# A minibinder against the Thermotogales anti-sigma factor antagonist

The starting design is a 76-residue minibinder that lays its first two helices against an anti-sigma factor antagonist from Thermotogales. All structures and outcomes here are predicted, not measured.

Target: MQKSVMGDVVKFVIPEELELTNAQQIKKMIYEDAFEKGFKKVILDFSKTKYIDSTGLGVMVAIHKQALMNAGAVVFLHLDSNIKNLLKMTALDRILNIYDNEEEAVEFLNK

Starting design: SLQEAFEEFVRAVIDRVDPEDFARFAMEVRDVFLAVKANPGEAAEEAAAERIYRLFRRFGDEDLADRFREHYERLR

Here is the predicted structure of the unmutated complex.
């Protein structure tokens, strides 16, 4: 999974699928490489992601809640329209920090 | 609308349950709204409201579910 560090912001590029077979490993990598290293500002880039299942959705919620517990935030960047529709039907679009522009995502995180 | 009423109470569930349980809750909610979309009508919406009530009761509590139902009835 691709990772990049931009000052005090860490960005992870999520693979084409976030689902039962890879969700826990992806969660573990994000916990180890962001939260355990003291990053409070996280971008999850979904530009390659076409599919998520319930396990993947649970990981998104878990990372969101952990970032808040650390007095930080996570942004969900470049979600495709099918994933956005799922979030809207479940009202997660009112809870999660969703952006389609990386510059705006960084500005949100730096507030 | 039923969607609007649902949205007013979902945060209480996310704050209450762990992420895996919230994901199960969310996917059942998705199924409810997809069913209404597939067969729109008053009967489908009433059945959906009952299913949402039961989901709030199951993943939340009876008070949360009752508050959802009261709010939805005001919006109808």
């Amino acid at each position: 999974m691709q990772k990049s560090v931009m000052g005090d912001v860490v960005k992870f590029v999520i693979p084409e699928e976030l689902e039962l077979t890879n969700a826990q490993q992806i969660k573990k990598m994000i916990y180890e490489d962001a939260f355990e290293k003291g990053f409070k500002k996280v971008i999850l880039d979904f530009s390659k992601t076409k599919y998520i299942d319930s396990t993947g959705l649970g990981v998104m919620v878990a990372i969101h809640k952990q970032a808040l517990m650390n007095a930080g935030a996570v942004v969900f960047l470049h979600l495709d329209s099918n994933i956005k529709n799922l979030l809207k039907m479940t009202a997660l679009d009112r809870i999660l920090n969703i952006y389609d522009n990386e510059e705006e995502a960084v500005e949100f995180l730096n507030k | 609308s039923l969607q609007e009423a649902f949205e007013e109470f979902v945060r209480a569930v996310i704050d209450r349950v762990d992420p895996e349980d919230f994901a199960r809750f969310a996917m059942e909610v998705r199924d409810v709204f997809l069913a209404v979309k597939a067969n729109p009508g008053e009967a489908a919406e009433e059945a959906a409201a009952e299913r949402i009530y039961r989901l709030f009761r199951r993943f939340g509590d009876e008070d949360l579910a009752d508050r959802f139902r009261e709010h939805y009835e005001r919006l109808r």

Binder helix 1 runs along target residues K88 to I95, with F6 against target T90 and A91, and E7 and E8 forming salt bridges to target R94. Binder I14 and V17 make backbone hydrogen bonds to target K65. Helix 2 covers the target helix from S54 to A62 and reaches target L86 and M89. Each variant mutates the best design so far.

## Contacts along helices 1 and 2

I'd call Q3F with F33M a predicted winner for binding. Binder Q3 hydrogen-bonds to the target K88 backbone, whereas F3 packs against target K88, M89 and A91. Position 33 only grazes target M89 either way. The added nonpolar contact may help, though neither mutation is tested alone. Both carry forward.

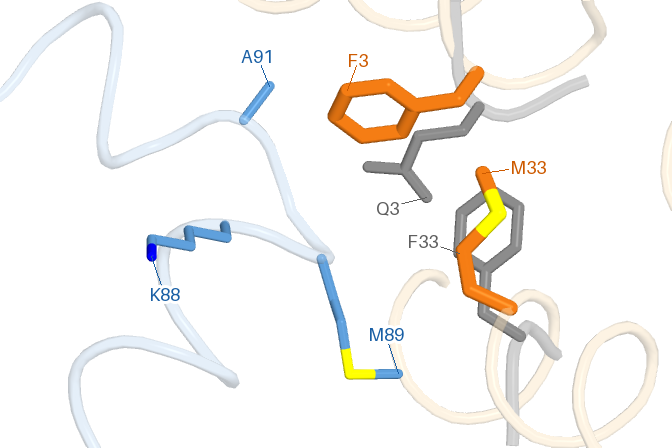
Q3F and F33M near target K88, M89 and A91, with old side chains gray, new ones orange and target residues blue. Each close-up shows one of several predicted models, with close polar atoms joined by dashes; the text counts only contacts that most of the models share.

V17G with A23F is expected to weaken binding greatly. No reliable pose emerges to show what replaces the contacts of binder V17 with target K65 and binder A23 with target L57. Glycine may loosen the loop, or phenylalanine may crowd the target helix.

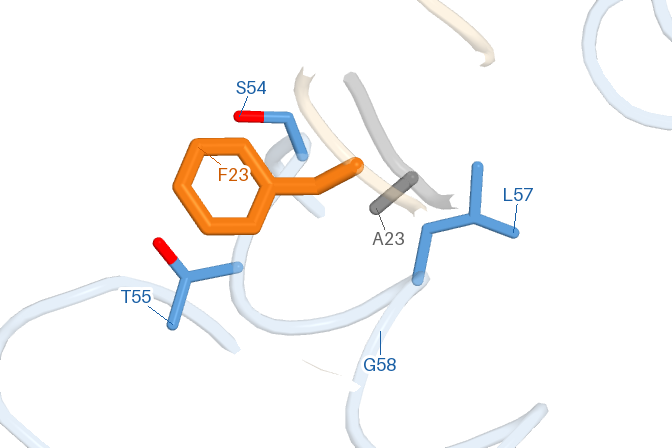
A23F beside target S54, T55, L57 and G58.

With F6L, V10H and R11L, the modelled complex forms far less readily. Binder L6 loses the ring's hold on target T90 and A91. H10 touches both and hydrogen-bonds to the T90 backbone, while L11 packs against target I95, which arginine only brushed. These gains apparently cannot replace the ring.

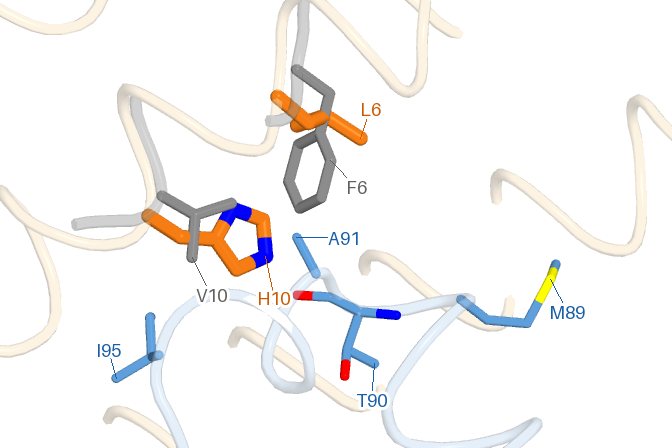
V10H and F6L near target M89, T90, A91 and I95.

The E20Y and L34I variant is predicted to bind about the same. Binder E20 hardly reaches target Q24, but Y20 hydrogen-bonds to it and lies against target T55, G58 and V59. I34 keeps leucine's contact with target M89, while binder V10 loses target A91. The extra contacts bring no net gain, and neither mutation is kept.

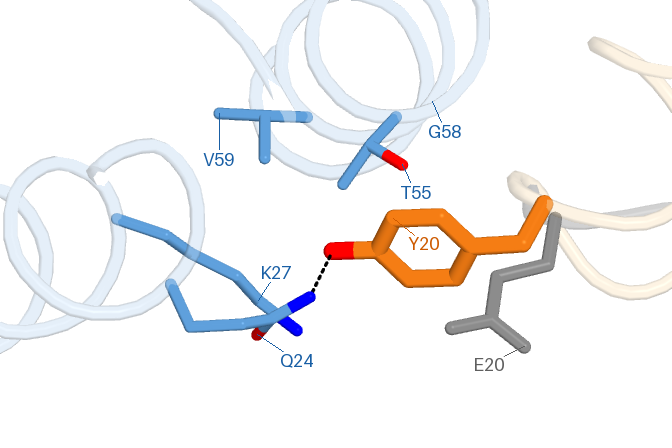
E20Y near target Q24, T55, G58 and V59.

With F3H, V10L and D15E in place, the binder plausibly binds much worse in the model. Binder H3 trades phenylalanine's packing for a hydrogen bond to the target K88 backbone. L10 reaches target I95 as well as A91, and position 15 still skims target K65. The contacts do not explain so large a drop.

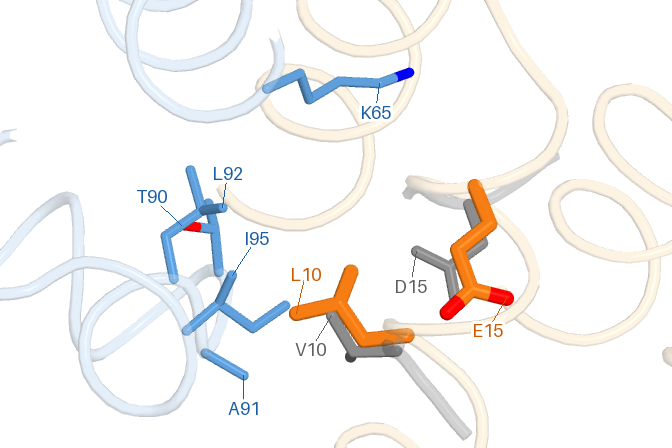
V10L and D15E near target K65, A91 and I95.

I'd call F6I, R11Y and A26Y together a heavy predicted loser. The complex has no dependable pose. Binder F6 and A26 both rested on target T90, so removing one ring and adding another may spoil that fit. The effect of Y11, replacing an arginine near target R94 and I95, is unknown.

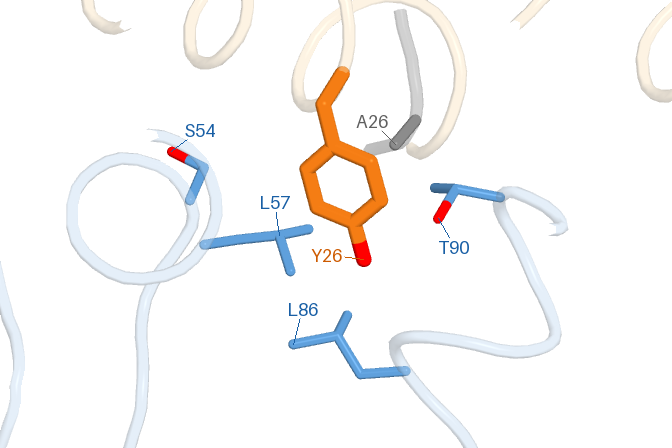
A26Y among target S54, L57, L86 and T90.

The combination of E20T, M27F and M33F is expected to weaken binding. Binder F27 adds target D53 and L57 to methionine's contacts with S54 and L86. T20 loses a faint contact with target Q24, and position 33 stays marginal. A rigid ring at 27 may fit less well than flexible methionine.

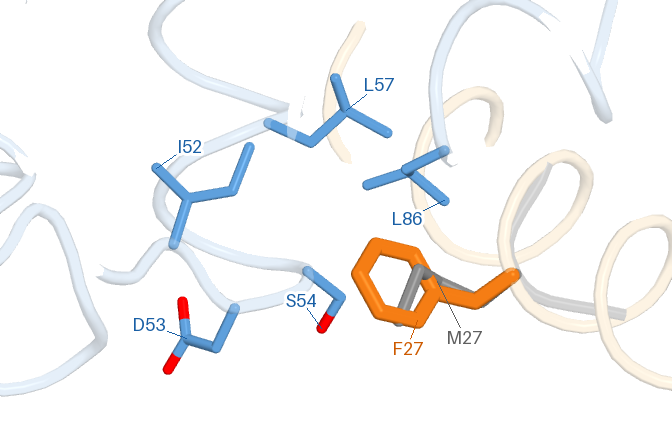
M27F near target D53, S54, L57 and L86.

## The target's V61 helix and K88–I95 stretch

Upon I14F and P19V, the complex is predicted to form less readily. Binder F14 adds target H64, K65 and L92 to isoleucine's packing against V61 and I95. V19 covers target G58, V61 and A62 as proline did, but binder A23 loses target L57. Helix 2 may be shifted, through either mutation.

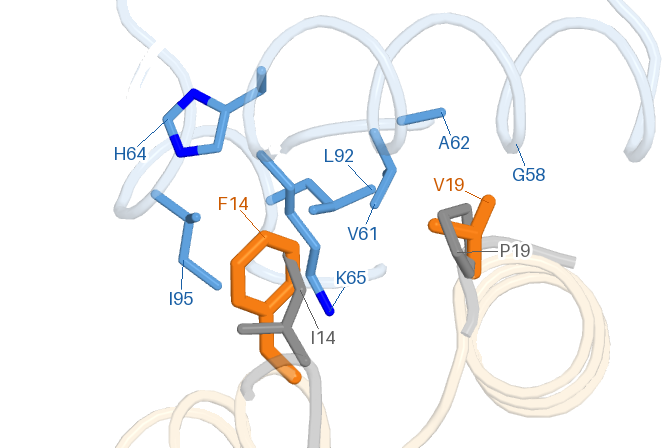
I14F and P19V near target G58, V61, A62, H64, K65 and I95.

For the F6L, E7D and A23I variant, predicted binding is far worse, with no trustworthy pose. The mutations remove the ring on target T90 and A91, shorten the acid paired with target R94, and add bulk against target L57. Any could contribute.

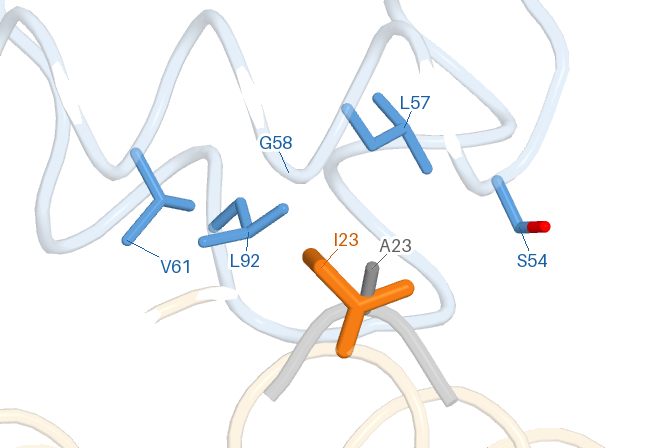
A23I beside target S54, L57, G58 and V61.

With F3E, I14F and M27A, the binder plausibly binds worse in the model. Binder F14 again spreads to target H64 and L92, and A23 again loses target L57. E3 gives up the packing on target K88, M89 and A91, while A27 loses target L86 and scarcely reaches S54. Shedding nonpolar contact is a likely cost.

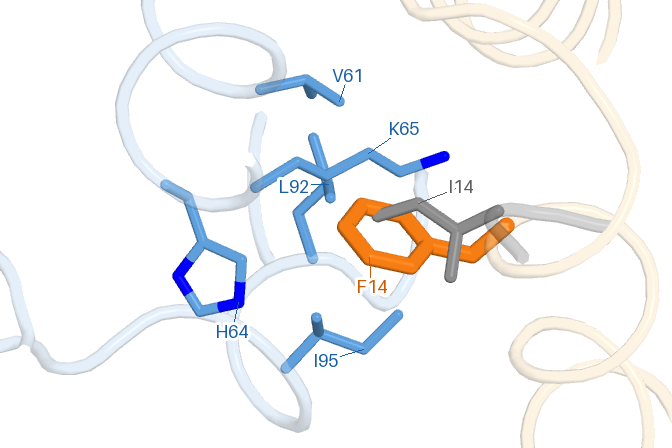
I14F among target V61, H64, K65, L92 and I95.

I'd call E7D, R11I and L34F a predicted loser by a wide margin. Binder D7 retains the salt bridge to target R94, F34 keeps target M89, and I11 packs against target I95, which arginine only skirted. Binder F3 loses target A91, but these small shifts leave the drop largely unexplained.

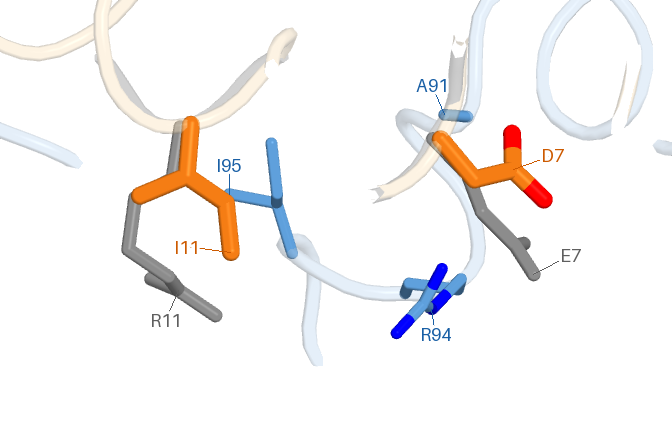
E7D and R11I near target A91, R94 and I95.

The combination of F6Y, K37E and H71E is expected to improve binding. Binder Y6 preserves the ring's packing on target T90 and A91 and adds a hydrogen bond to the T90 backbone. E37 newly grazes target M89, position 71 stays out of contact, and binder V10 loses target A91. Satisfying an exposed backbone group may explain the gain, though the charge changes could contribute. All three carry forward.

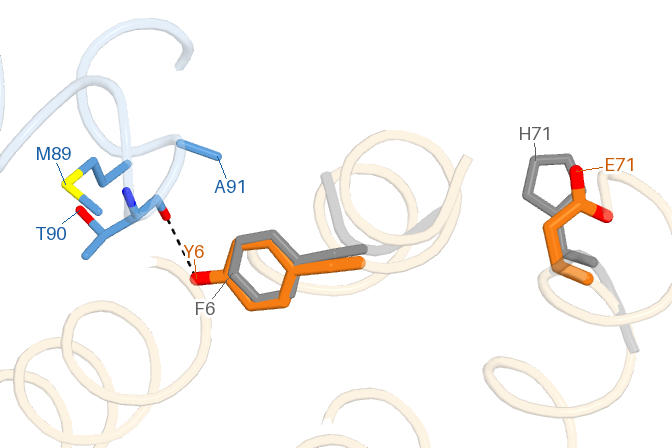
F6Y and H71E, with target M89, T90 and A91 drawn.

Upon D15E and A26L, the modelled complex forms about as readily. Binder L26 reaches target L57 and L92 in addition to alanine's T90, but binder F22 loses L92, so one contact may simply replace another. E15 drops a faint contact with target K65. Neither mutation is kept.

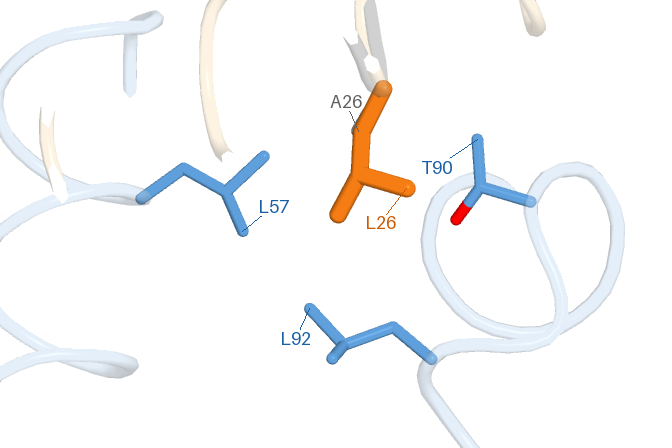
A26L among target L57, T90 and L92.

The Y6L, I14L and M33F variant is predicted to bind far worse. Binder L6 loses both the packing and the hydrogen bond around target T90. L14 keeps target K65 and I95 but leaves V61, and position 33 remains peripheral. This again suggests that position 6 needs a ring.

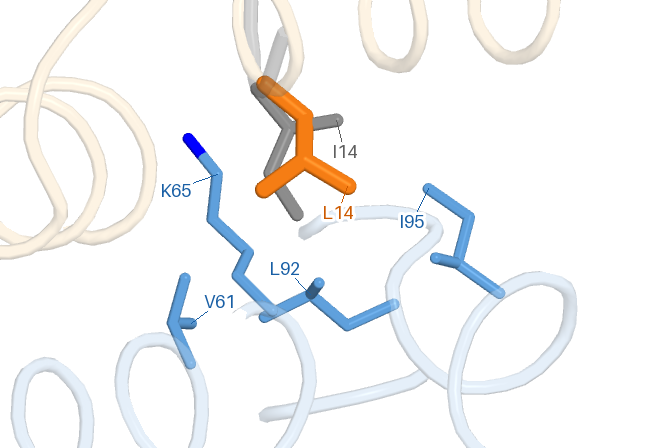
I14L near target V61, K65, L92 and I95.

With R11V, A23V and M33I, the binder plausibly binds much worse in the model. In the best design so far, binder R11 packs against target I95, which V11 hardly reaches. V23 adds target S54 to L57 as binder M27 loses S54, and I33 leaves target M89. Binder E7 also ends up near target D93, a like charge. Even modest bulk at 23 may disturb the fit.

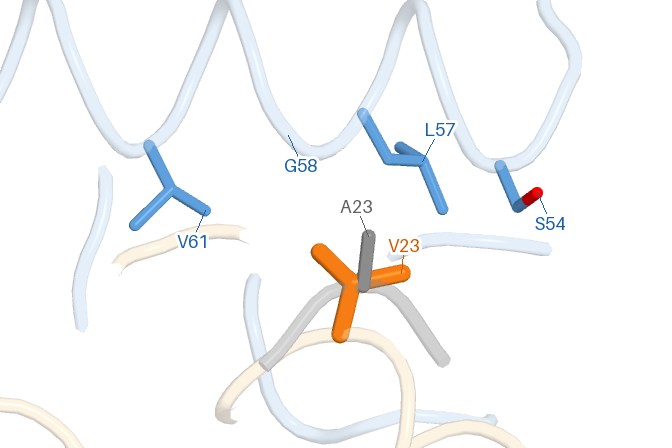
A23V beside target S54, L57, G58 and V61.

## The flanks at target M89 and K65

I'd call F3Y, V17E and R30E a large predicted loss for binding. Binder Y3 keeps target A91 but exchanges M89 packing for a hydrogen bond to the K88 backbone. E17 retains the backbone bond to target K65, and E30 still lies against target L86 and M89. The contacts explain little, though acids may suit these partly nonpolar surroundings poorly.

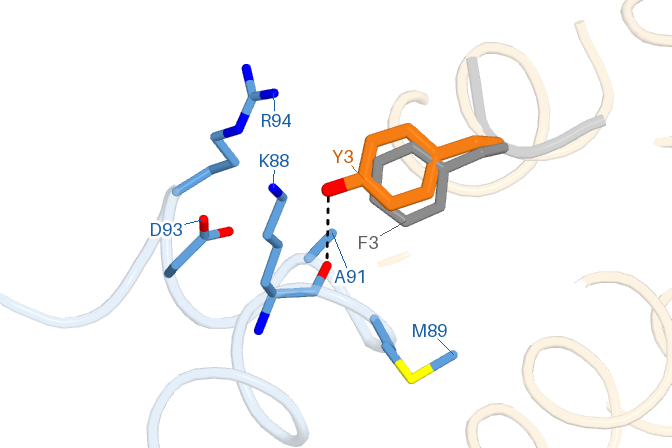
F3Y near target K88, M89 and A91.

The combination of F3H, I14Y and N39A is expected to improve binding. Binder H3 gives up target A91, keeps M89 and hydrogen-bonds to the K88 and M89 backbones. Y14 extends isoleucine's packing on target V61 and I95 to H64, K65 and L92, and hydrogen-bonds to H64. Position 39 makes no steady contact, while binder V10 regains target A91 and F22 loses target V61. The bond to H64, which F14 lacked, may matter, but no variant isolates it. All three are kept.

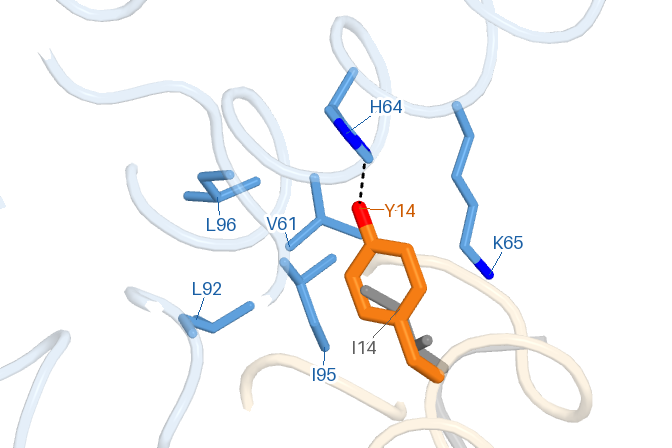
I14Y among target V61, H64, K65, L92 and I95.

## What the interface asks of a binder

This last variant is the best overall, with a confidently modelled interface and far better predicted binding than the start. It carries Q3H, F6Y, I14Y, F33M, K37E, N39A and H71E.

Final design: SLHEAYEEFVRAVYDRVDPEDFARFAMEVRDVMLAVEAAPGEAAEEAAAERIYRLFRRFGDEDLADRFREEYERLR

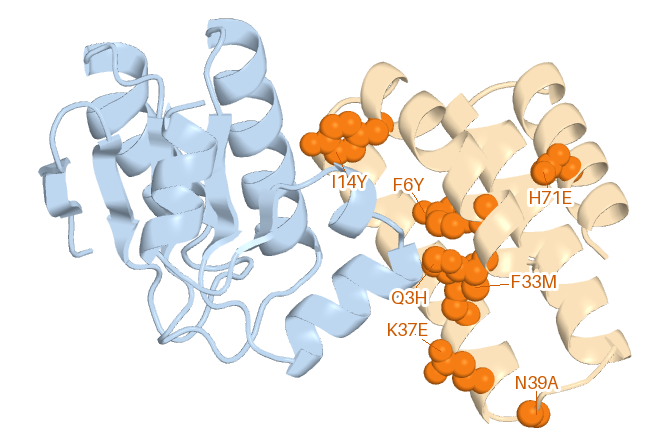
The final complex, with the target pale blue, the binder pale orange and side chains that differ from the start as orange spheres.

The predictions favor rings that both pack and hydrogen-bond: tyrosine at binder position 6 against target T90 and A91, and tyrosine at 14 between target V61, H64 and I95. Position 3, beside target K88 and M89, takes phenylalanine or, in the final context, histidine.

They also favor keeping binder E7 paired with target R94, R11 over target I95, and V17 by target K65. Small side chains suit binder 10 and 23, against target A91 and L57, and methionine suits 27, against target S54 and L86.

Avoid aliphatic residues at 6, larger residues at 10 or 23, and replacing R11. Every variant with such a change is predicted to bind far worse, although each carries other mutations too. Extra contact at 20 or 26 brings no predicted gain.